# Designing a nanobody against the ribonuclease VapC

The target was the ribonuclease VapC: MITYLVDTSALWHLFRTPGALRPWEGHIAAGVLHLCEPTRAEFLYSATSPSHRDELAEELDALCLLSPVPKNAWRWVDTAQYKLSQRGQHRAAGAIDLLVCATAVHHGHTVLHVDNDFVTVAGVLKEVQQRDVRA

The starting nanobody was: EVQLVESGGGLVQAGGSLRLSCAASGFTVDGRSMGWYRQAPGKQRVVVASINTFGVIEYPDSVKGRFTISRDNAKNTVYLQMNSLKPEDTAVYYCAKIRLLRDGYAVHWGQGTQVTVSS

Structure prediction before any mutation:
């Protein structure tokens, strides 16, 4: 069973595109969607009030299980940035995107996204698996 | 403490229109996921309109183009405008406060309002 770590870009697609959740209803029911702390914080940043934030948090908890950022994530990020720079691509992904990748690699998840940065990262760092949420 | 009270149902001829209202108390409808469901005799309750916490609206194909969900935040009320009604639209209609849950089901239901469409 493939498990997924959902990036902020995929969350926006799932919440803001009509019909986007329908292909994923079985995956949600199977509990294979996961979320890490920085992605949760980024998504909840969009809330307009404390009560709206509570509603969004409840919806995320129903959608995803938590996969914590590993303690050694920043070491992986440092190595990843170096490897990307060797290919002239150090600007292809920001620190948060690389942290999501580190977390996905640690837990054996596929990054679920709407962000070509993850495609670029996976092309250089072969341990990174990625899927566009629309595919 | 959360209450949803539907009104506006009734008997209407095919091709006609009805507007259902859902008066909410115990919470504000602004920024909340809300939906309209219907249950025909002997059938399961199914969604016919939803509006999520970001204002994204969805309809199943069976009612798309004929039904419109809206809300009036000043009245704390959600509406379902139903046009071009067909006999197969006959059902009890329920307003719901919903979650984006694993199965997408409602958290709180209203009592329901009967809509009967005669041929």
């Amino acid at each position: 069973m493939i498990t997924y770590l959902v990036d902020t870009s995929a969350l926006w697609h799932l919440f803001r595109t009509p019909g986007a959740l329908r292909p994923w209803e079985g995956h949600i029911a199977a509990g294979v969607l996961h979320l890490c702390e920085p992605t949760r914080a980024e998504f909840l940043y969009s809330a307009t009030s404390p009560s709206h934030r509570d509603e969004l948090a409840e919806e995320l908890d129903a959608l995803c299980l938590l996969s914590p950022v590993p303690k050694n994530a920043w070491r992986w990020v440092d190595t990843a940035q170096y490897k990307l720079s060797q290919r002239g691509q150090h600007r292809a992904a920001g620190a948060i995107d690389l942290l999501v990748c580190a977390t996905a690699v640690h837990h054996g998840h596929t990054v679920l996204h709407v962000d070509n940065d993850f495609v670029t990262v996976a092309g250089v760092l072969k341990e990174v698996q990625q899927r566009d949420v629309r595919a | 403490e959360v209450q949803l009270v539907e009104s506006g149902g009734g008997l209407v001829q095919a091709g006609g229109s009805l507007r259902l209202s859902c008066a909410a108390s115990g919470f504000t409808v602004d920024g909340r996921s809300m939906g309209w469901y219907r249950q025909a005799p002997g059938k399961q309750r199914v969604v016919v309109a939803s509006i999520n916490t970001f204002g994204v609206i969805e309809y199943p194909d069976s009612v798309k183009g004929r039904f419109t969900i809206s809300r009036d935040n000043a009245k704390n009320t959600v509406y379902l405008q139903m046009n071009s009604l067909k006999p197969e639209d006959t059902a009890v209609y329920y307003c719901a406060k919903i979650r984006l849950l694993r199965d997408g089901y409602a958290v709180h239901w209203g009592q329901g309002t009967q809509v009967t469409v005669s041929s």

Every structure and binding outcome described here was computed rather than measured.

## Charged side chains around the binding loops

The first mutant carried E58Y in CDR2 (numbering is sequential, with no antibody scheme). The binder's Glu58 had rested against target Pro18 and formed a hydrogen bond with the backbone of Gly19. As a result of E58Y, predicted affinity decreased, and the starting nanobody remained the working design. The mutant could not be placed reliably on VapC, so there were no new contacts to inspect. Perhaps the ring fitted poorly against this target loop.

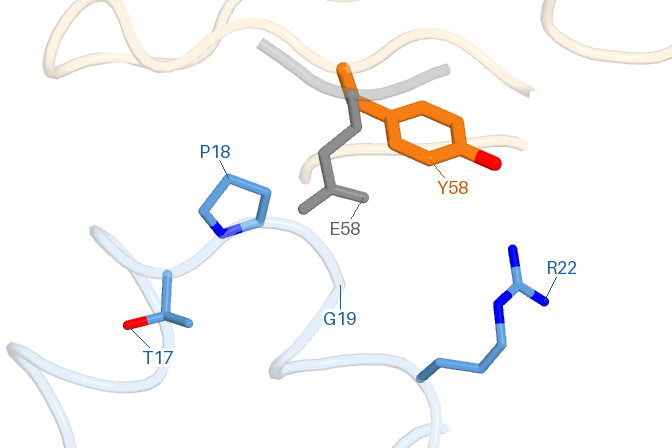
E58Y beside target Pro18, Gly19 and Arg22, with the old side chain in gray, the new one in orange and target residues in blue. Only one of the repeated predictions is pictured each time, with dashes for its possible hydrogen bonds; a bond that most other predictions lack is treated as absent in the text.

Next came R102Y in CDR3, where the arginine had only grazed target Ile28 and Ala62. With R102Y in place, predicted binding stayed about level, and the replacement was not kept. The tyrosine found no lasting partner, and binder Leu100 lost touch with target Leu21. Position 102 seemed to contribute little in this design.

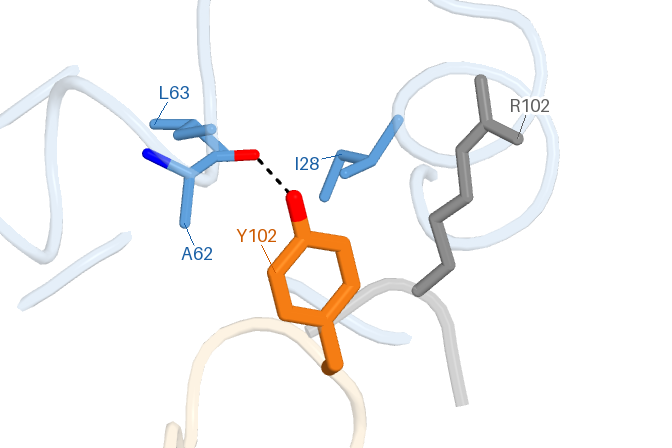
R102Y near target Ile28, Ala62 and Leu63, with the old binder laid onto the new pose.

R32Y replaced a CDR1 arginine that lay along target Glu55 and formed a salt bridge with it. For this binder, R32Y severely hindered predicted binding. No dependable model of the complex emerged. Tyrosine offers a packing surface but no positive charge, so the missing salt bridge was the likely cost.

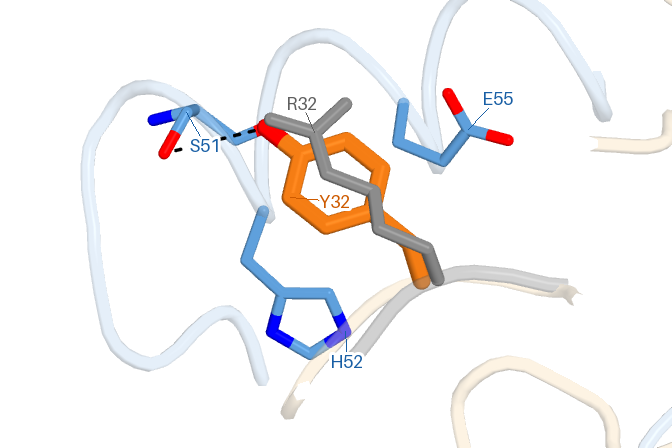
R32Y with target Ser51, His52 and Glu55.

N52D, T53V and R99L were tried together. Binder Asn52 had hydrogen-bonded to the backbone of target Phe15, Thr53 had leaned on target Glu59, and Arg99 had skimmed target Glu58 and Glu59. As a result of these replacements, modelled affinity decreased sharply, and the binding geometry became uncertain. Aspartate lacks asparagine's hydrogen-bond donor and valine lacks threonine's hydroxyl, but the loss could not be assigned to any one change.

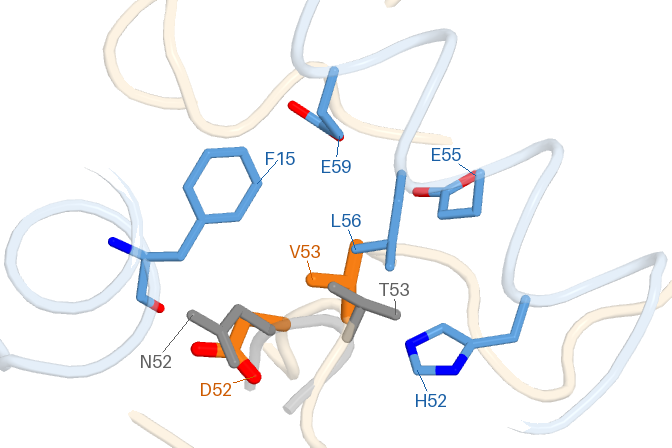
T53V and N52D among target Phe15, His52, Leu56 and Glu59.

E58F returned to the binder glutamate that met target Pro18 and Gly19. With phenylalanine in place, predicted binding fell, and the nanobody again had no well-defined position. The similar results for phenylalanine and tyrosine suggested that the tyrosine hydroxyl had not been the problem.

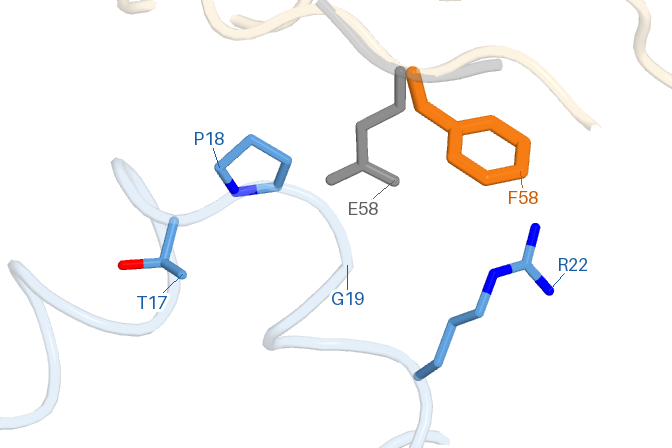
E58F beside target Thr17, Pro18, Gly19 and Arg22.

## The hydrophobic patch and its borders

Another mutant combined F54R, V56I and L100I. Binder Phe54 had nestled among target Trp12, Phe15, Arg16, Phe43 and Leu56. Val56 had touched target Arg16 and Pro18, while Leu100 had met target Phe15, Leu21 and Glu59. The combination greatly hindered computed binding and gave no trustworthy complex. A charged arginine in a largely aromatic pocket was the natural suspect, although either isoleucine could have contributed.

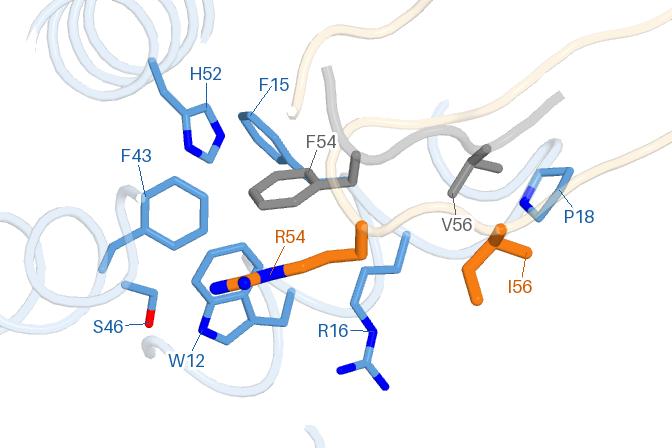
F54R and V56I with target Trp12, Phe15, Arg16, Pro18 and Phe43.

E58R reversed the charge of the binder residue facing target Pro18 and Gly19. As a result, predicted affinity decreased, with no reliable placement on the target. Tyrosine, phenylalanine and arginine had now all fared worse here. Each is larger than glutamate and none is negative, so size, charge or both may have mattered.

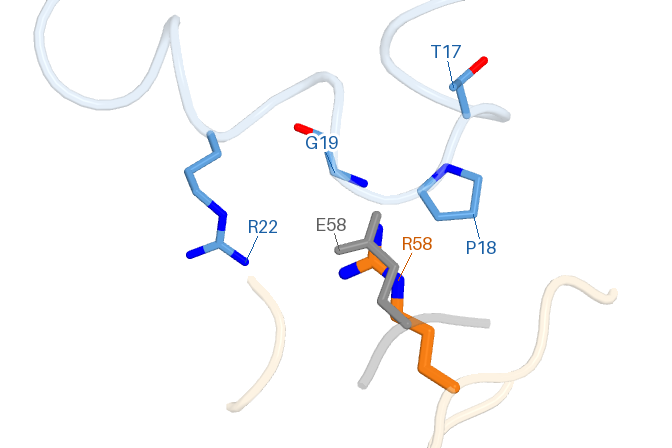
E58R beside target Thr17, Pro18, Gly19 and Arg22.

R99L was then tried alone, replacing the CDR3 arginine that had made only glancing contact with target Glu58 and Glu59. With R99L in place, predicted binding rose, and this mutant became the working design. Leu99 settled against target Glu58, Glu59 and Ala62. Binder Leu100 also gained target Ala62 and Leu63, and Thr53 reached target Phe15. Acidic neighbors might seem to call for arginine, but glutamates have hydrocarbon stems, and together with Ala62 these probably made a good seat for leucine.

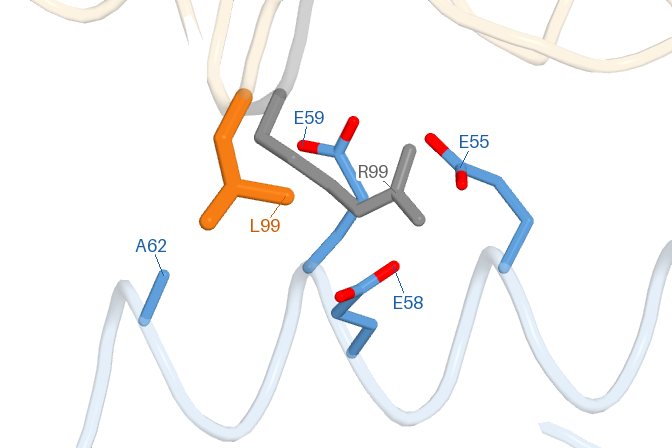
R99L with target Glu55, Glu58, Glu59 and Ala62.

On that background came N52I, F54I and E58H, all in CDR2. Asn52 had bonded to the target's Phe15 backbone, Phe54 had sat among target Trp12, Phe15, Phe43, His52 and Leu56, and binder Glu58 had met target Pro18 and Gly19. For this binder, the set strongly hindered predicted binding, leaving no convincing arrangement of the two proteins. Isoleucine cannot make a side-chain hydrogen bond at 52 and may have underfilled the pocket at 54, but the three effects could not be separated.

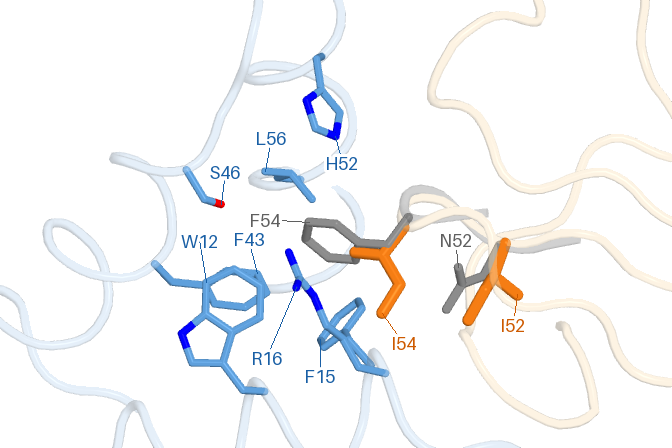
F54I and N52I near target Trp12, Phe15, Phe43, His52 and Leu56, with the mutant laid onto the earlier design's pose.

## CDR3 and the acidic helix

L101A shortened a CDR3 leucine that had touched target Ala62 at the start but had no persistent contact in the working design. As a result of L101A, predicted affinity increased, and it was carried forward alongside R99L. Ala101 made no stable contact either, and binder Arg32 lost a salt bridge to target Glu58. The contacts did not explain the gain.

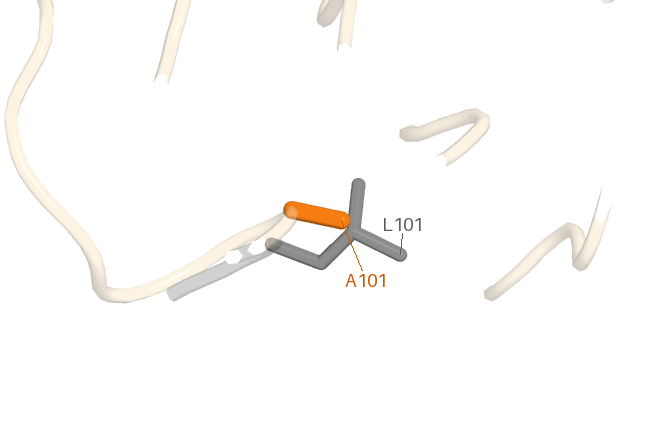
L101A, with no target residue near enough to be drawn.

T53S, L99R and Y105S followed. Binder Thr53 had pressed against target Phe15 and Leu56 and hydrogen-bonded to His52. Leu99 had covered target Glu58, Glu59 and Ala62, and binder Tyr105 had also touched that alanine. With these three in place, modelled binding fell steeply. Ser53 made only a backbone hydrogen bond with target His52, Arg99 kept only target Ala62, and Ser105 had no regular partner. Binder Ser33 gained a hydrogen bond to target Glu55, while Leu100 lost target Phe15. The accumulated loss of packing probably outweighed the polar gain.

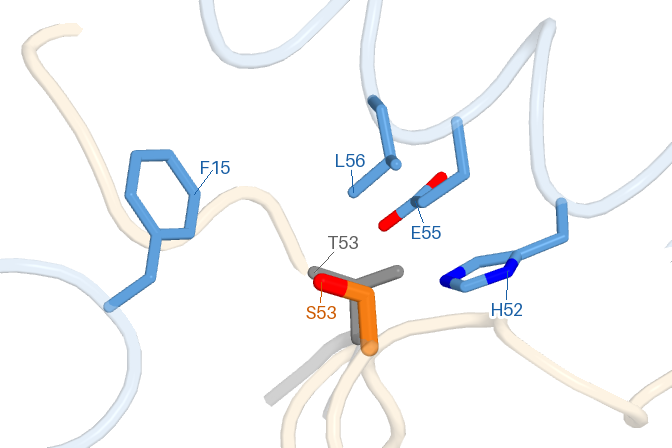
T53S with target Phe15, His52, Glu55 and Leu56.

The next mutant joined S33N to T53S and L99R. In CDR1, Ser33 had made a backbone hydrogen bond with target Glu55 and a hydrogen bond to Glu59; Thr53 and Leu99 started from the same contacts as before. For this binder, the combination hindered predicted binding. Asn33 kept the serine's bonds and added packing and hydrogen bonding with target Glu55, while binder Thr28, Asp30 and Arg32 gained hydrogen bonds with target Ser51. However, Ser53 and Arg99 again packed less than their predecessors, and Leu100 lost target Ala62. Since leucine had outperformed arginine at 99 when tested alone, that reversal was a plausible cause.

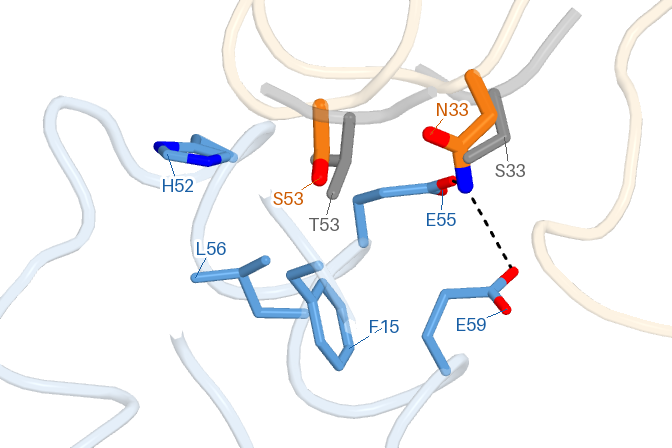
T53S and S33N with target Phe15, His52, Glu55, Leu56 and Glu59.

K97Y replaced a lysine at the base of CDR3 that had only just reached target Glu55. As a result of K97Y, computed affinity decreased greatly. The tyrosine did not engage the target. Binder Ala101 gained a backbone hydrogen bond with target Glu59 and contact with Ala62 and Leu63, but Leu100 came away from target Phe15 and Ala62. The ring may have displaced the loop, and removing a positive charge near so acidic a helix may also have been costly.

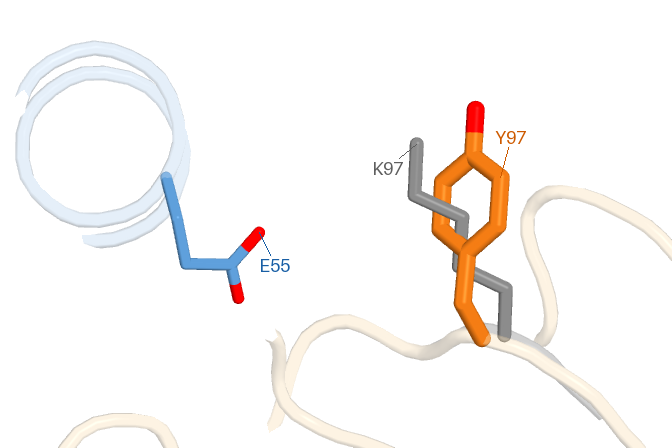
K97Y with target Glu55.

D103G removed a CDR3 aspartate that had sat close to the like charge of target Glu25. With D103G in place, predicted binding fell. Gly103 scarcely met Glu25. New hydrogen bonds linked binder Thr28, Thr53 and Ala101 to target Ser51, His52 and Glu59 respectively, but Leu100 again lost target Phe15 and Ala62. In this background, any relief from repulsion was apparently outweighed, perhaps because glycine loosened the loop that positioned Leu100.

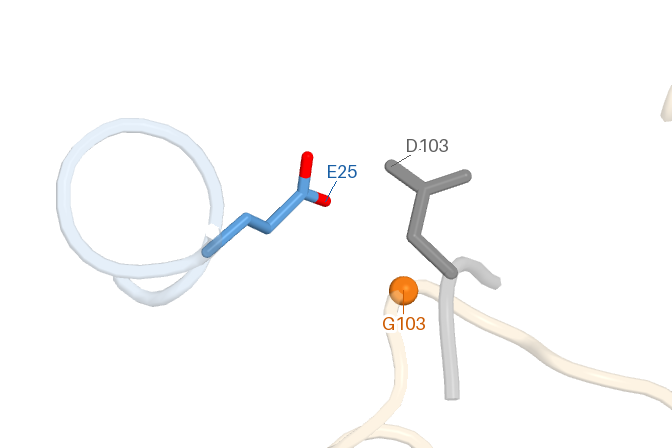
D103G with target Glu25.

## Where CDR1 and CDR2 meet the helix

S33K put a lysine in place of the binder serine that hydrogen-bonded with target Glu55 and Glu59. For this binder, S33K drastically hindered predicted binding, and no settled complex was obtained. The charge looked complementary, but lysine was probably too long for a site where serine and asparagine could both reach the glutamates.

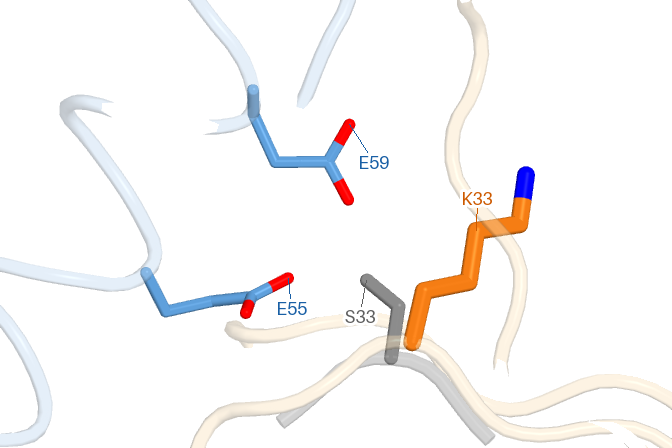
S33K with target Glu55 and Glu59.

N52D, T53L and Y105T came as a set. Binder Asn52 had bonded to the target's Phe15 backbone, Thr53 had contacted target Phe15, His52 and Leu56, and Tyr105 had rested on target Ala62. As a result of the set, predicted affinity decreased sharply. Asp52 and Thr105 held no lasting contacts. Leu53 made a backbone hydrogen bond with target His52 and lay against Leu56 and Glu59. Although CDR1 gained bonds to target Ser51, Ser33 lost its bond to target Glu59, and Phe54 lost target Phe43 and Leu56. The missing Asn52 bond, the bulkier residue at 53, or both may have partly unseated Phe54.

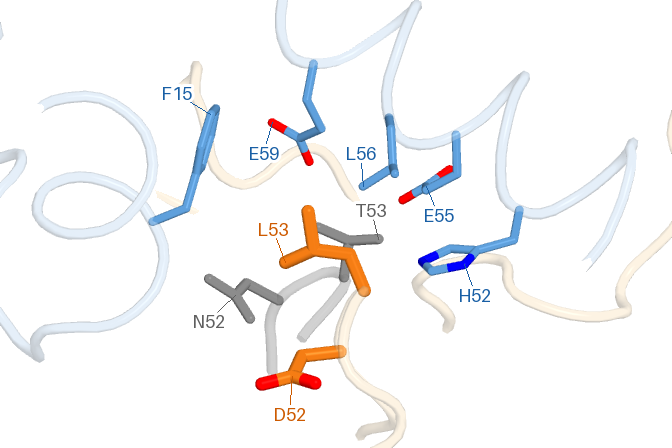
T53L and N52D among target Phe15, His52, Glu55, Leu56 and Glu59.

S33N, T53S and D103G were then combined. In the working design, Ser33 bonded with target Glu55 and Glu59, Thr53 met target Phe15, His52 and Leu56, and Asp103 lay near target Glu25. With these replacements in place, predicted binding rose, and all three were kept. Asn33 hydrogen-bonded to target Glu55 and Glu59 and lay against Glu55, Ser53 made a backbone hydrogen bond with target His52, and Gly103 merely brushed target Glu25. Binder Thr28 and Asp30 gained contacts with target Ser51 and Ser49 respectively. Binder Glu58 lost its bond to target Gly19, and Leu100 lost target Ala62 but kept Phe15.

D103G had been unfavorable alone, as had the other two when accompanied by L99R. Their effects therefore seemed to depend on context. Possibly the changes at 33 and 53 seated the nanobody in a way that suited a more flexible CDR3, though no single replacement could be credited.

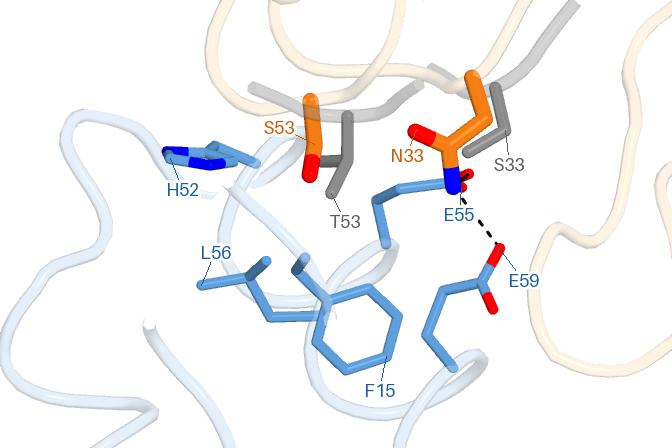
T53S and S33N with target Phe15, His52, Glu55, Leu56 and Glu59.

## The whole interface

That last mutant was the best overall. It carried S33N, T53S, R99L, L101A and D103G, had a confidently modelled interface, and was predicted to bind far better than the starting nanobody.

Its sequence was: EVQLVESGGGLVQAGGSLRLSCAASGFTVDGRNMGWYRQAPGKQRVVVASINSFGVIEYPDSVKGRFTISRDNAKNTVYLQMNSLKPEDTAVYYCAKILLARGGYAVHWGQGTQVTVSS

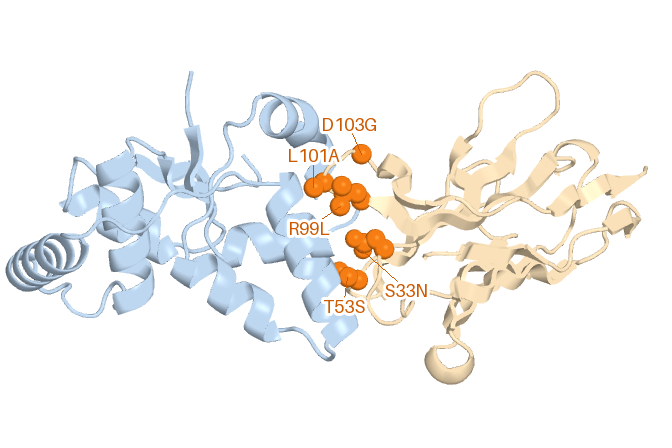
The final complex, with VapC in pale blue, the nanobody in pale orange and the side chains that differ from the start as orange spheres.

The predictions favored a hydrophobic anchor in CDR2, with binder Phe54 in the pocket lined by target Trp12, Phe15, Phe43 and Leu56. Around it, the best design had an amide at 52 bonding to the target backbone, a small polar residue at 53, and Val56 and Glu58 against target Pro18. Positions 52 and 54 were only changed in combinations, so their individual importance remained an inference.

Along the acidic helix, the predictions favored a different chemistry at each position. Binder Arg32 and Lys97 supplied positive charge, both forming salt bridges with target Glu55 in the final model, where Lys97 also reached target Glu58. Position 33 suited a short, neutral hydrogen-bonding side chain. Position 99 preferred leucine to arginine, and Leu100 spanned target Phe15 and Glu59. Alanine was favored over leucine at 101, and glycine at 103 only in company with Asn33 and Ser53.

The single replacements to avoid, on these predictions, were tyrosine at binder positions 32 or 97, lysine at 33, and an aromatic residue or arginine at 58. Every mutant that replaced Asn52 or Phe54, or drew Leu100 away from target Phe15, was also predicted to bind less well.